# Side-chain swaps in a minibinder against ribosomal protein bS16

The binder covered a surface of the bacterial small ribosomal subunit protein bS16 where strands, loops and a helix formed a hydrophobic patch bordered by arginines and lysines.

Target sequence: MAVRIRLAKMGRTHHPIYRIVVMDSRSPREGKYIDILGTYDPKRGEILEIKPEKVKEWLAKGAQLTDRAQSILKKANIL

Starting 73-residue minibinder: DEELREFLRRNIIFFAIIILDAVDDGQDFDTAVSDFAKDFDIDEALLLELLEEYHEENGGDRDAREVRRRLHR

Predicted complex (target, then binder):
Amino acid sequence: MAVRIRLAKMGRTHHPIYRIVVMDSRSPREGKYIDILGTYDPKRGEILEIKPEKVKEWLAKGAQLTDRAQSILKKANIL
Amino acid sequence: DEELREFLRRNIIFFAIIILDAVDDGQDFDTAVSDFAKDFDIDEALLLELLEEYHEENGGDRDAREVRRRLHR
Repeated sequence: MAVRIRLAKMGRTHHPIYRIVVMDSRSPREGKYIDILGTYDPKRGEILEIKPEKVKEWLAKGAQLTDRAQSILKKANIL
Repeated sequence: DEELREFLRRNIIFFAIIILDAVDDGQDFDTAVSDFAKDFDIDEALLLELLEEYHEENGGDRDAREVRRRLHR
């Protein structure tokens, strides 16, 4: 199964948030995620609970990292 | 007013990444900026001003170079 680490928009219209998620590479942008690796809340300016060991584990399993997921993980000092 | 600008400046890096993620998925850049501003109740003109400031100050950054390219061409 090919999987991808990417950003996913979640939350409500008045409080959207973004999560770093693992998804099947064939899943649409709003599809179901396999795992959640972290959260960023733009309204609060907060990165919440990044799970660095899960990030490493999924990458070791061959997960594809999108450029933007890579950027946010690098800014958060995980990569 | 100045507190808001400073908050946005601290976070502009992440805002840029989110906007570019939408562009990577096929959204028009101008639409991605407009939608982000709307979603987070940010004045669009101010967001554009801060994106301009961001790429000027971060020229070595891959995301900032892409923002520059989209803003100016």

The binder's first helix laid Phe14, Phe15, Ile17 and Ile18 across target Tyr18, Tyr40, Pro42, Ile47 and Ile72. Its second helix reached target Pro16 and Lys43, while its fourth met target Asp67 and Arg68. All structures were predicted, and each outcome was judged from the computed interface rather than measured. Each mutant carried swaps made in the best binder so far, the incumbent.

## 1. K38Y/F40V/D41E/R62K

The mutant K38Y/F40V/D41E/R62K ranked higher than the starting design and became the incumbent. Binder Lys38 had lacked a steady partner, whereas Tyr38 lay against target His14 and formed a backbone hydrogen bond to it. Binder Glu41 also reached that histidine while keeping the salt bridge to target Lys43. The smaller Val40 gave up target Tyr18, and binder Lys62 kept the bridge to target Asp67 without bringing positive charge near target Arg68. Better loop contact and less repulsion may both have helped, but no swap was isolated.

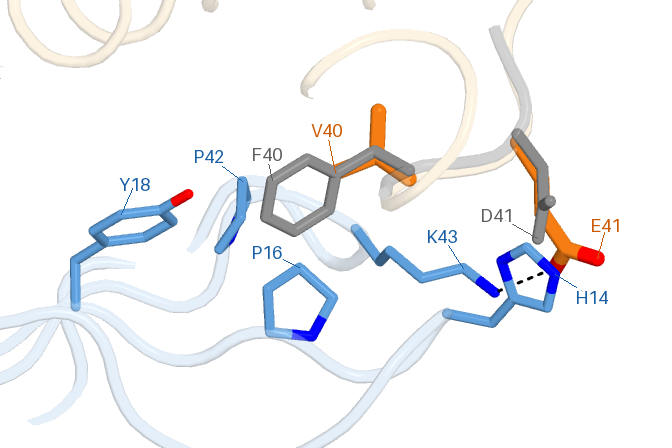
Binder swaps F40V and D41E, with old side chains in gray and new in orange, beside target His14, Pro16, Tyr18, Pro42 and Lys43 in blue. In every panel, a dashed line is a polar contact in that particular model; the discussion ignores those that don't recur across predictions.

## 2. N11T/F15Y/I18Y/D21M

With N11T/F15Y/I18Y/D21M, the modelled interface deteriorated sharply. Binder Thr11 preserved the hydrogen bond to target Tyr40, but Tyr15 lost contact with that ring and hydrogen-bonded to the backbone of target Pro42. The tyrosine replacing binder Ile18 additionally reached target Leu7 and Ile72, while Met21 forfeited the salt bridge to target Arg6. Larger, hydroxyl-bearing rings may have fitted the hydrophobic patch poorly despite their added contacts.

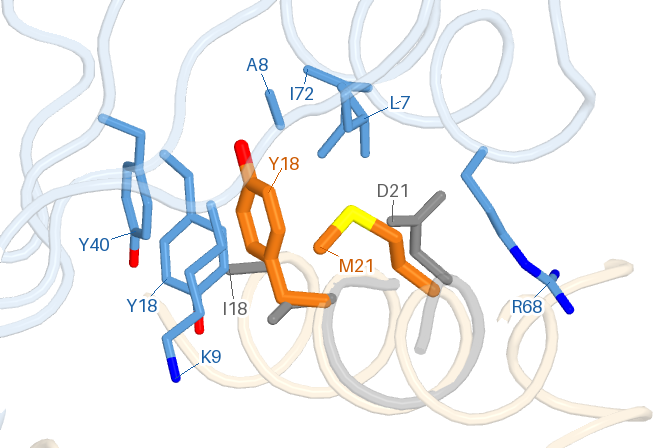
Swaps D21M and I18Y near target Leu7, Tyr18, Tyr40, Arg68 and Ile72.

## 3. F15L/D21K/V40A/E66D

F15L/D21K/V40A/E66D ranked far below the incumbent. The binder could not be placed reliably, so its new contacts were unknown. The swaps shrank two side chains that had rested on target Pro42 and put a lysine where an aspartate had paired with target Arg6. Lost packing and charge repulsion were therefore plausible causes.

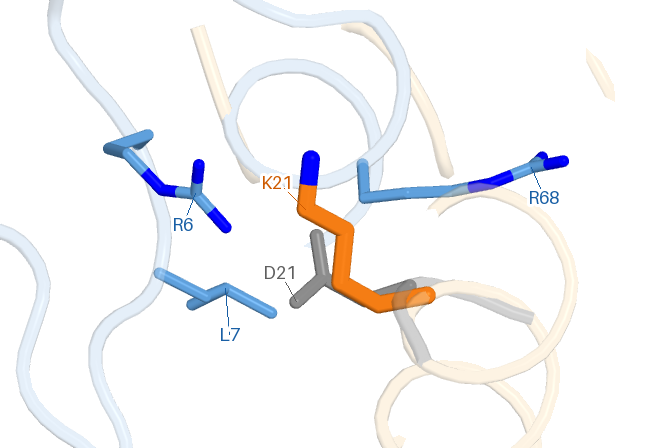
D21K, laid onto the earlier design's pose, with target Arg6, Leu7 and Arg68.

## 4. F15G/D25Q/Y38T

The mutant F15G/D25Q/Y38T was predicted to bind much more weakly. Glycine removed the binder ring that had covered target Tyr40 and Pro42, and may also have destabilized the helix. Binder Gln25 offered a hydrogen bond to target Arg6 in place of salt bridges to Arg6 and Arg29. Binder Thr38 only grazed target Thr13 and His14, and its neighbour Asp39 lost hydrogen bonds to that histidine. The damage thus appeared to span both binder helices.

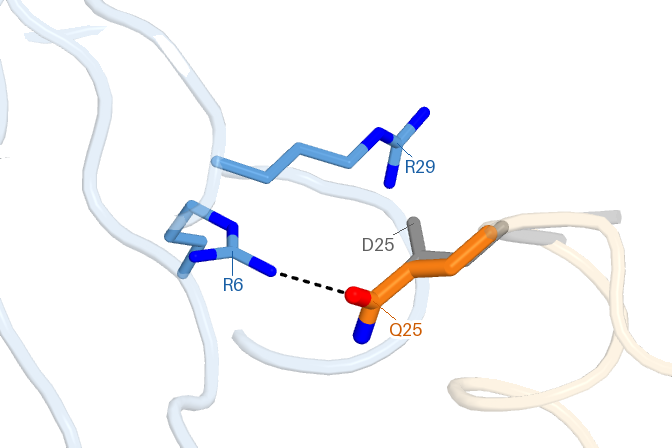
D25Q beside target Arg6 and Arg29.

## 5. F14H/I18Y/Y38L/E41S

Combining F14H/I18Y/Y38L/E41S gave a mutant that ranked far worse. The histidine replacing binder Phe14 kept target Tyr40 but lost Ile47 and Lys75, while the new tyrosine added target Leu7. Binder Leu38 and Ser41 scarcely reached target His14, and the salt bridge to target Lys43 disappeared. A more polar first helix and a looser hold on the loops could each have contributed.

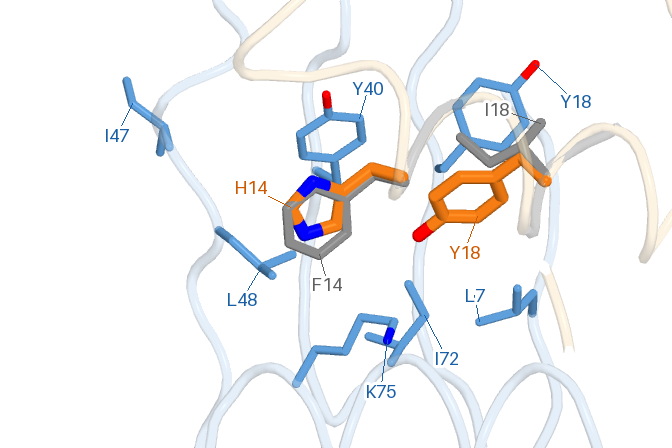
F14H and I18Y among target Leu7, Tyr18, Tyr40, Ile47, Ile72 and Lys75.

## 6. I17M/K62N

The pair I17M/K62N was predicted to weaken binding. Binder Met17 touched target Arg68, Ser71 and Ile72, just as isoleucine had. Binder Asn62 lost the salt bridge to target Asp67, and the one between binder Asp61 and target Lys75 also opened. Either reduced charge pairing or the flexibility of methionine might have been responsible.

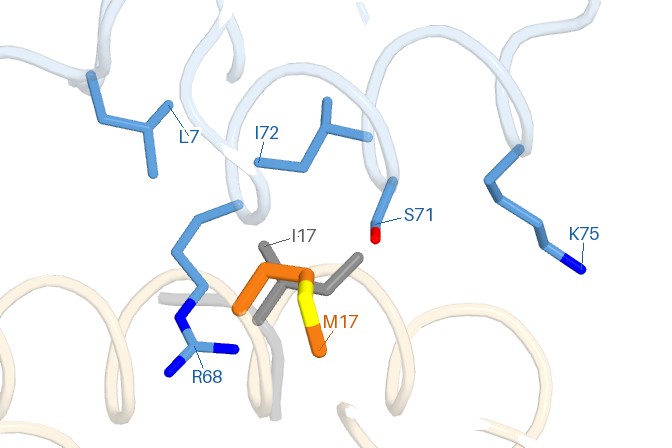
I17M with target Leu7, Arg68, Ser71, Ile72 and Lys75.

## 7. Y54M/N58H/D63E

With Y54M/N58H/D63E, the modelled interface improved, and all three swaps were carried forward. Binder position 54 had no steady target contact before or after, and His58 only brushed target Lys75. Binder Glu63 retained the aspartate's salt bridge to target Arg68 and hydrogen bond to Ser71. These nearly unchanged contacts did not explain the gain.

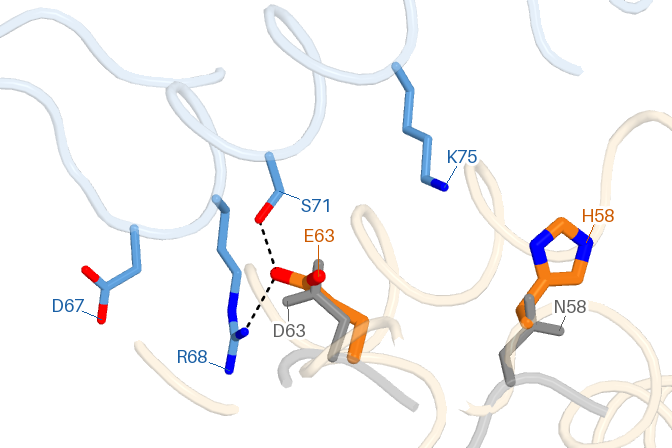
D63E and N58H near target Asp67, Arg68, Ser71 and Lys75.

## 8. D39Y/K62R

D39Y/K62R ranked lower than the new incumbent. Binder Asp39 had formed a salt bridge with target Lys9 and hydrogen bonds with His14. Tyrosine spread over more of the target, including Gly11, Arg12 and Tyr18, but gave up those bonds, and binder Tyr38 also let go of the histidine. Binder Arg62 again placed like charge near target Arg68. Broader packing apparently did not offset the lost polar network, the repulsion, or both.

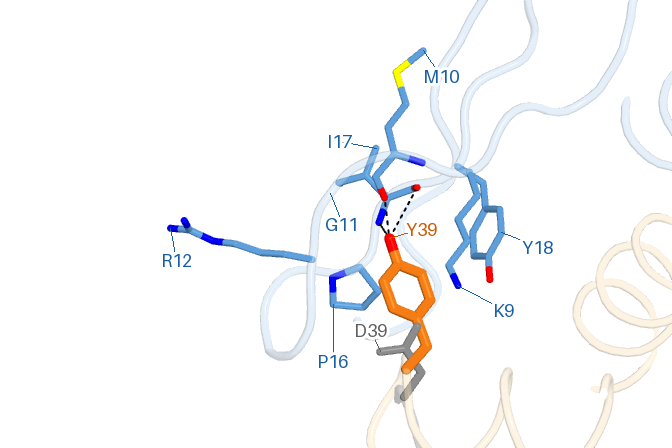
D39Y against target Lys9, Gly11, Arg12, Pro16, Ile17 and Tyr18.

## 9. D24P/D25N/E41L

The swaps D24P/D25N/E41L were predicted to weaken binding greatly, and no dependable binding geometry emerged. They removed acids that had paired with target Arg68, Arg6 and Lys43, respectively. Proline also lacks the backbone hydrogen used in helical bonding, so distortion of the first helix may have compounded the loss of negative charge.

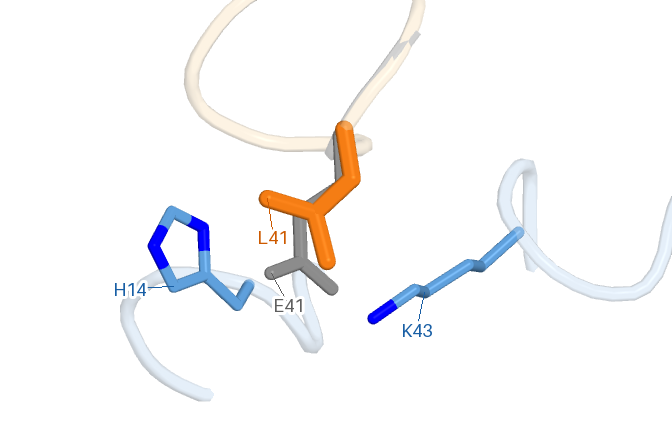
E41L, superimposed on the earlier design's pose, with target His14 and Lys43.

## 10. D21S/E63D

D21S/E63D ranked about level with the incumbent and was not adopted. Binder Ser21 still touched target Arg68 but lost Leu7 and the salt bridge to Arg6. Binder Asp63 made the same bonds as glutamate, while Lys62 lost its bridge to target Asp67. Neither lost bridge seemed essential, which cautioned against blaming earlier declines on their absence alone.

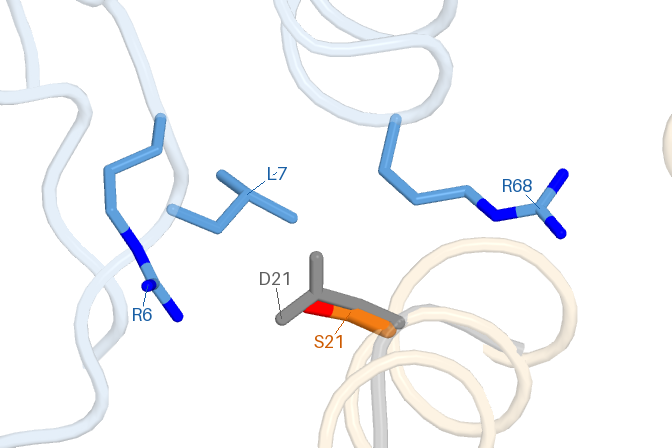
D21S beside target Arg6, Leu7 and Arg68.

## 11. N11D/F14V/I17F

The mutant N11D/F14V/I17F ranked much lower. Binder Asp11 kept the hydrogen bond to target Tyr40, but Val14 no longer reached target Ile47 or Ile72, and Phe17 lost contact with target Arg68. Shrinking one hydrophobic side chain while enlarging another a helical turn away probably spoiled the fit against the target helix.

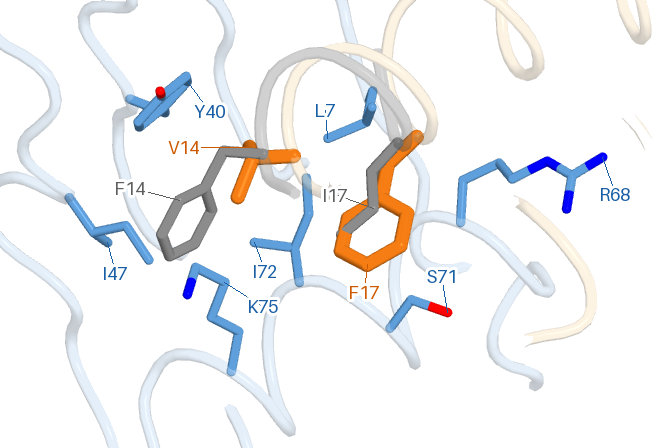
I17F and F14V among target Tyr40, Ile47, Arg68, Ser71, Ile72 and Lys75.

## 12. D1S/R73Q

D1S/R73Q was predicted to bind more tightly and became the incumbent. The swaps replaced a charged side chain at each end of the binder with a neutral one. Neither position had a steady target partner before or after, so the contacts offered no explanation.

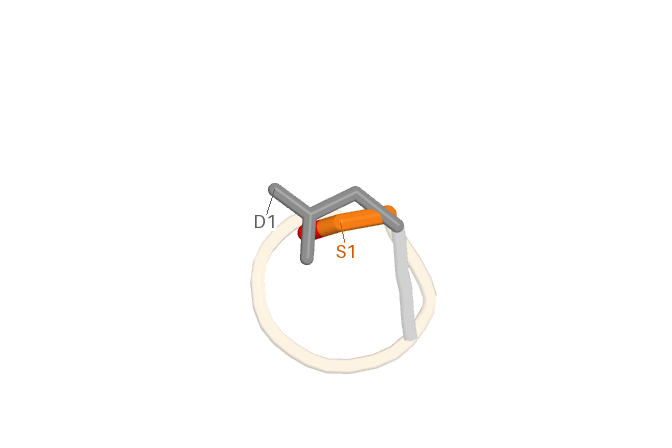
D1S, with no target residue close enough to be drawn.

## 13. N11F/Y38N

After N11F/Y38N, the modelled interface deteriorated. Binder Phe11 rested on target Gly45 but could not reproduce asparagine's hydrogen bond to target Tyr40. Binder Asn38 kept the backbone bond to target His14 yet lost the packing against Thr13 and His14, and binder Asp39 lost hydrogen bonds there too. As with threonine and leucine at position 38, this suggested that the tyrosine ring helped seat the target loop.

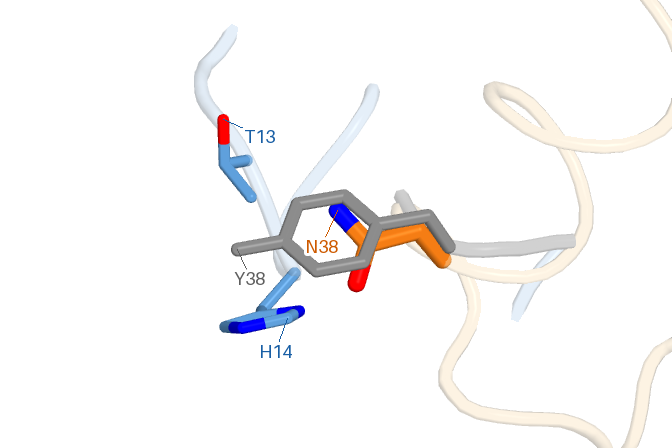
Y38N next to target Thr13 and His14.

## 14. F15Q/L20D

F15Q/L20D ranked far worse than the incumbent. Binder Gln15 lost target Tyr40 and hardly met Pro42. Binder Asp20 gained a salt bridge to target Arg68, but binder Glu63 lost its own, so the arginine merely exchanged partners. Removal of the Phe15 ring was the likelier cause, given the other mutants at that position, although it was not tested alone.

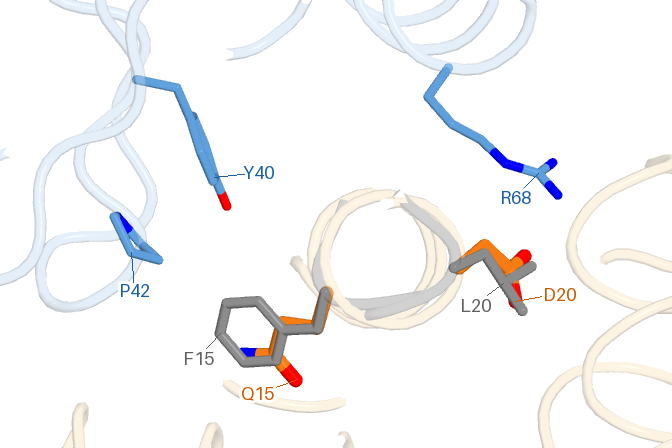
L20D and F15Q with target Tyr40, Pro42 and Arg68.

## 15. F36Y/E66L

F36Y/E66L left predicted binding essentially unchanged, and the incumbent stayed. Binder Tyr36 leaned on target Tyr18 instead of Pro42. Binder Leu66 gave up the salt bridge to target Arg68, perhaps at little cost because binder Asp24 and Glu63 still paired with that arginine.

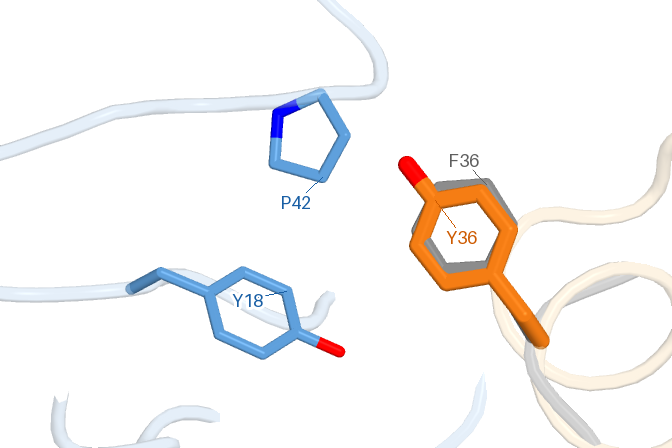
F36Y near target Tyr18 and Pro42.

## 16. F14L/D25R/D61A

The mutant F14L/D25R/D61A ranked about the same and was not retained. Binder Leu14 lost target Ile72 but held Tyr40, Lys75 and, unlike histidine or valine, Ile47. Binder Arg25 replaced salt bridges to target Arg6 and Arg29 with like charge near Arg6, and Ala61 dropped the bridge to target Lys75. These bridges appeared dispensable, and leucine seemed large enough to stand in for the ring.

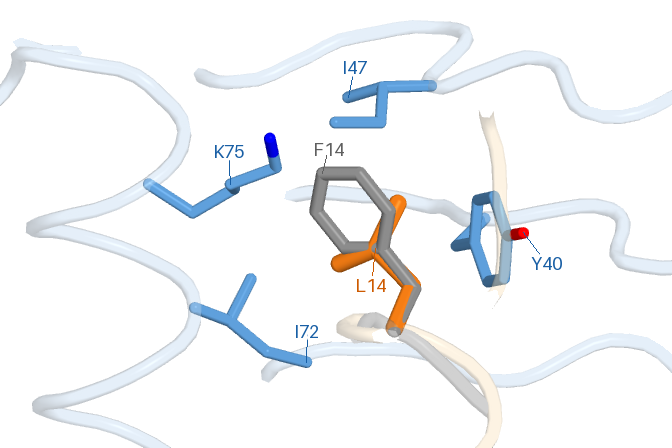
F14L among target Tyr40, Ile47, Ile72 and Lys75.

## The resulting design and the target's preferences

The best design was mutant 12, which carried D1S/K38Y/F40V/D41E/Y54M/N58H/R62K/D63E/R73Q and ranked far higher than the start.

Final sequence: SEELREFLRRNIIFFAIIILDAVDDGQDFDTAVSDFAYDVEIDEALLLELLEEMHEEHGGDKEAREVRRRLHQ

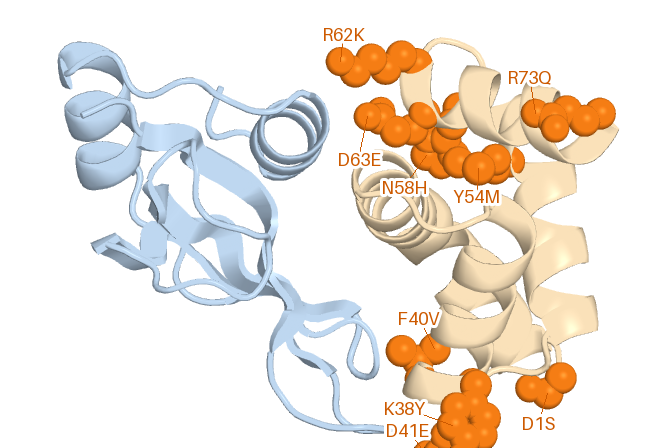
The whole final complex, with the target in pale blue, the binder in pale orange and side chains that differ from the start as orange spheres.

The predictions favored a closely fitted hydrophobic face on the binder's first helix, although grouped swaps left individual roles inferred. That face had Phe15 on target Tyr40 and Pro42, phenylalanine or leucine at position 14 reaching target Ile47, Ile17 against the target helix, and Ile18 on target Tyr18 and Tyr40. On and just after the second helix, they favored binder Tyr38, Asp39 and Glu41 around target His14, with the acids paired to target Lys9 and Lys43 and binder Val40 on target Pro16 and Pro42. They also favored binder acids such as Asp24 and Glu63 around target Arg68, with lysine rather than arginine at binder position 62.

Salt bridges from binder positions 21, 25, 61, 62 and 66 could each be lost in some mutant with little change in rank. The changes to avoid were those that accompanied weaker predicted binding: replacing binder Phe15, putting a small or polar residue at 14, adding aromatic bulk at 17 or 18, loosening the hold on target His14, or removing several acids while introducing a helical proline.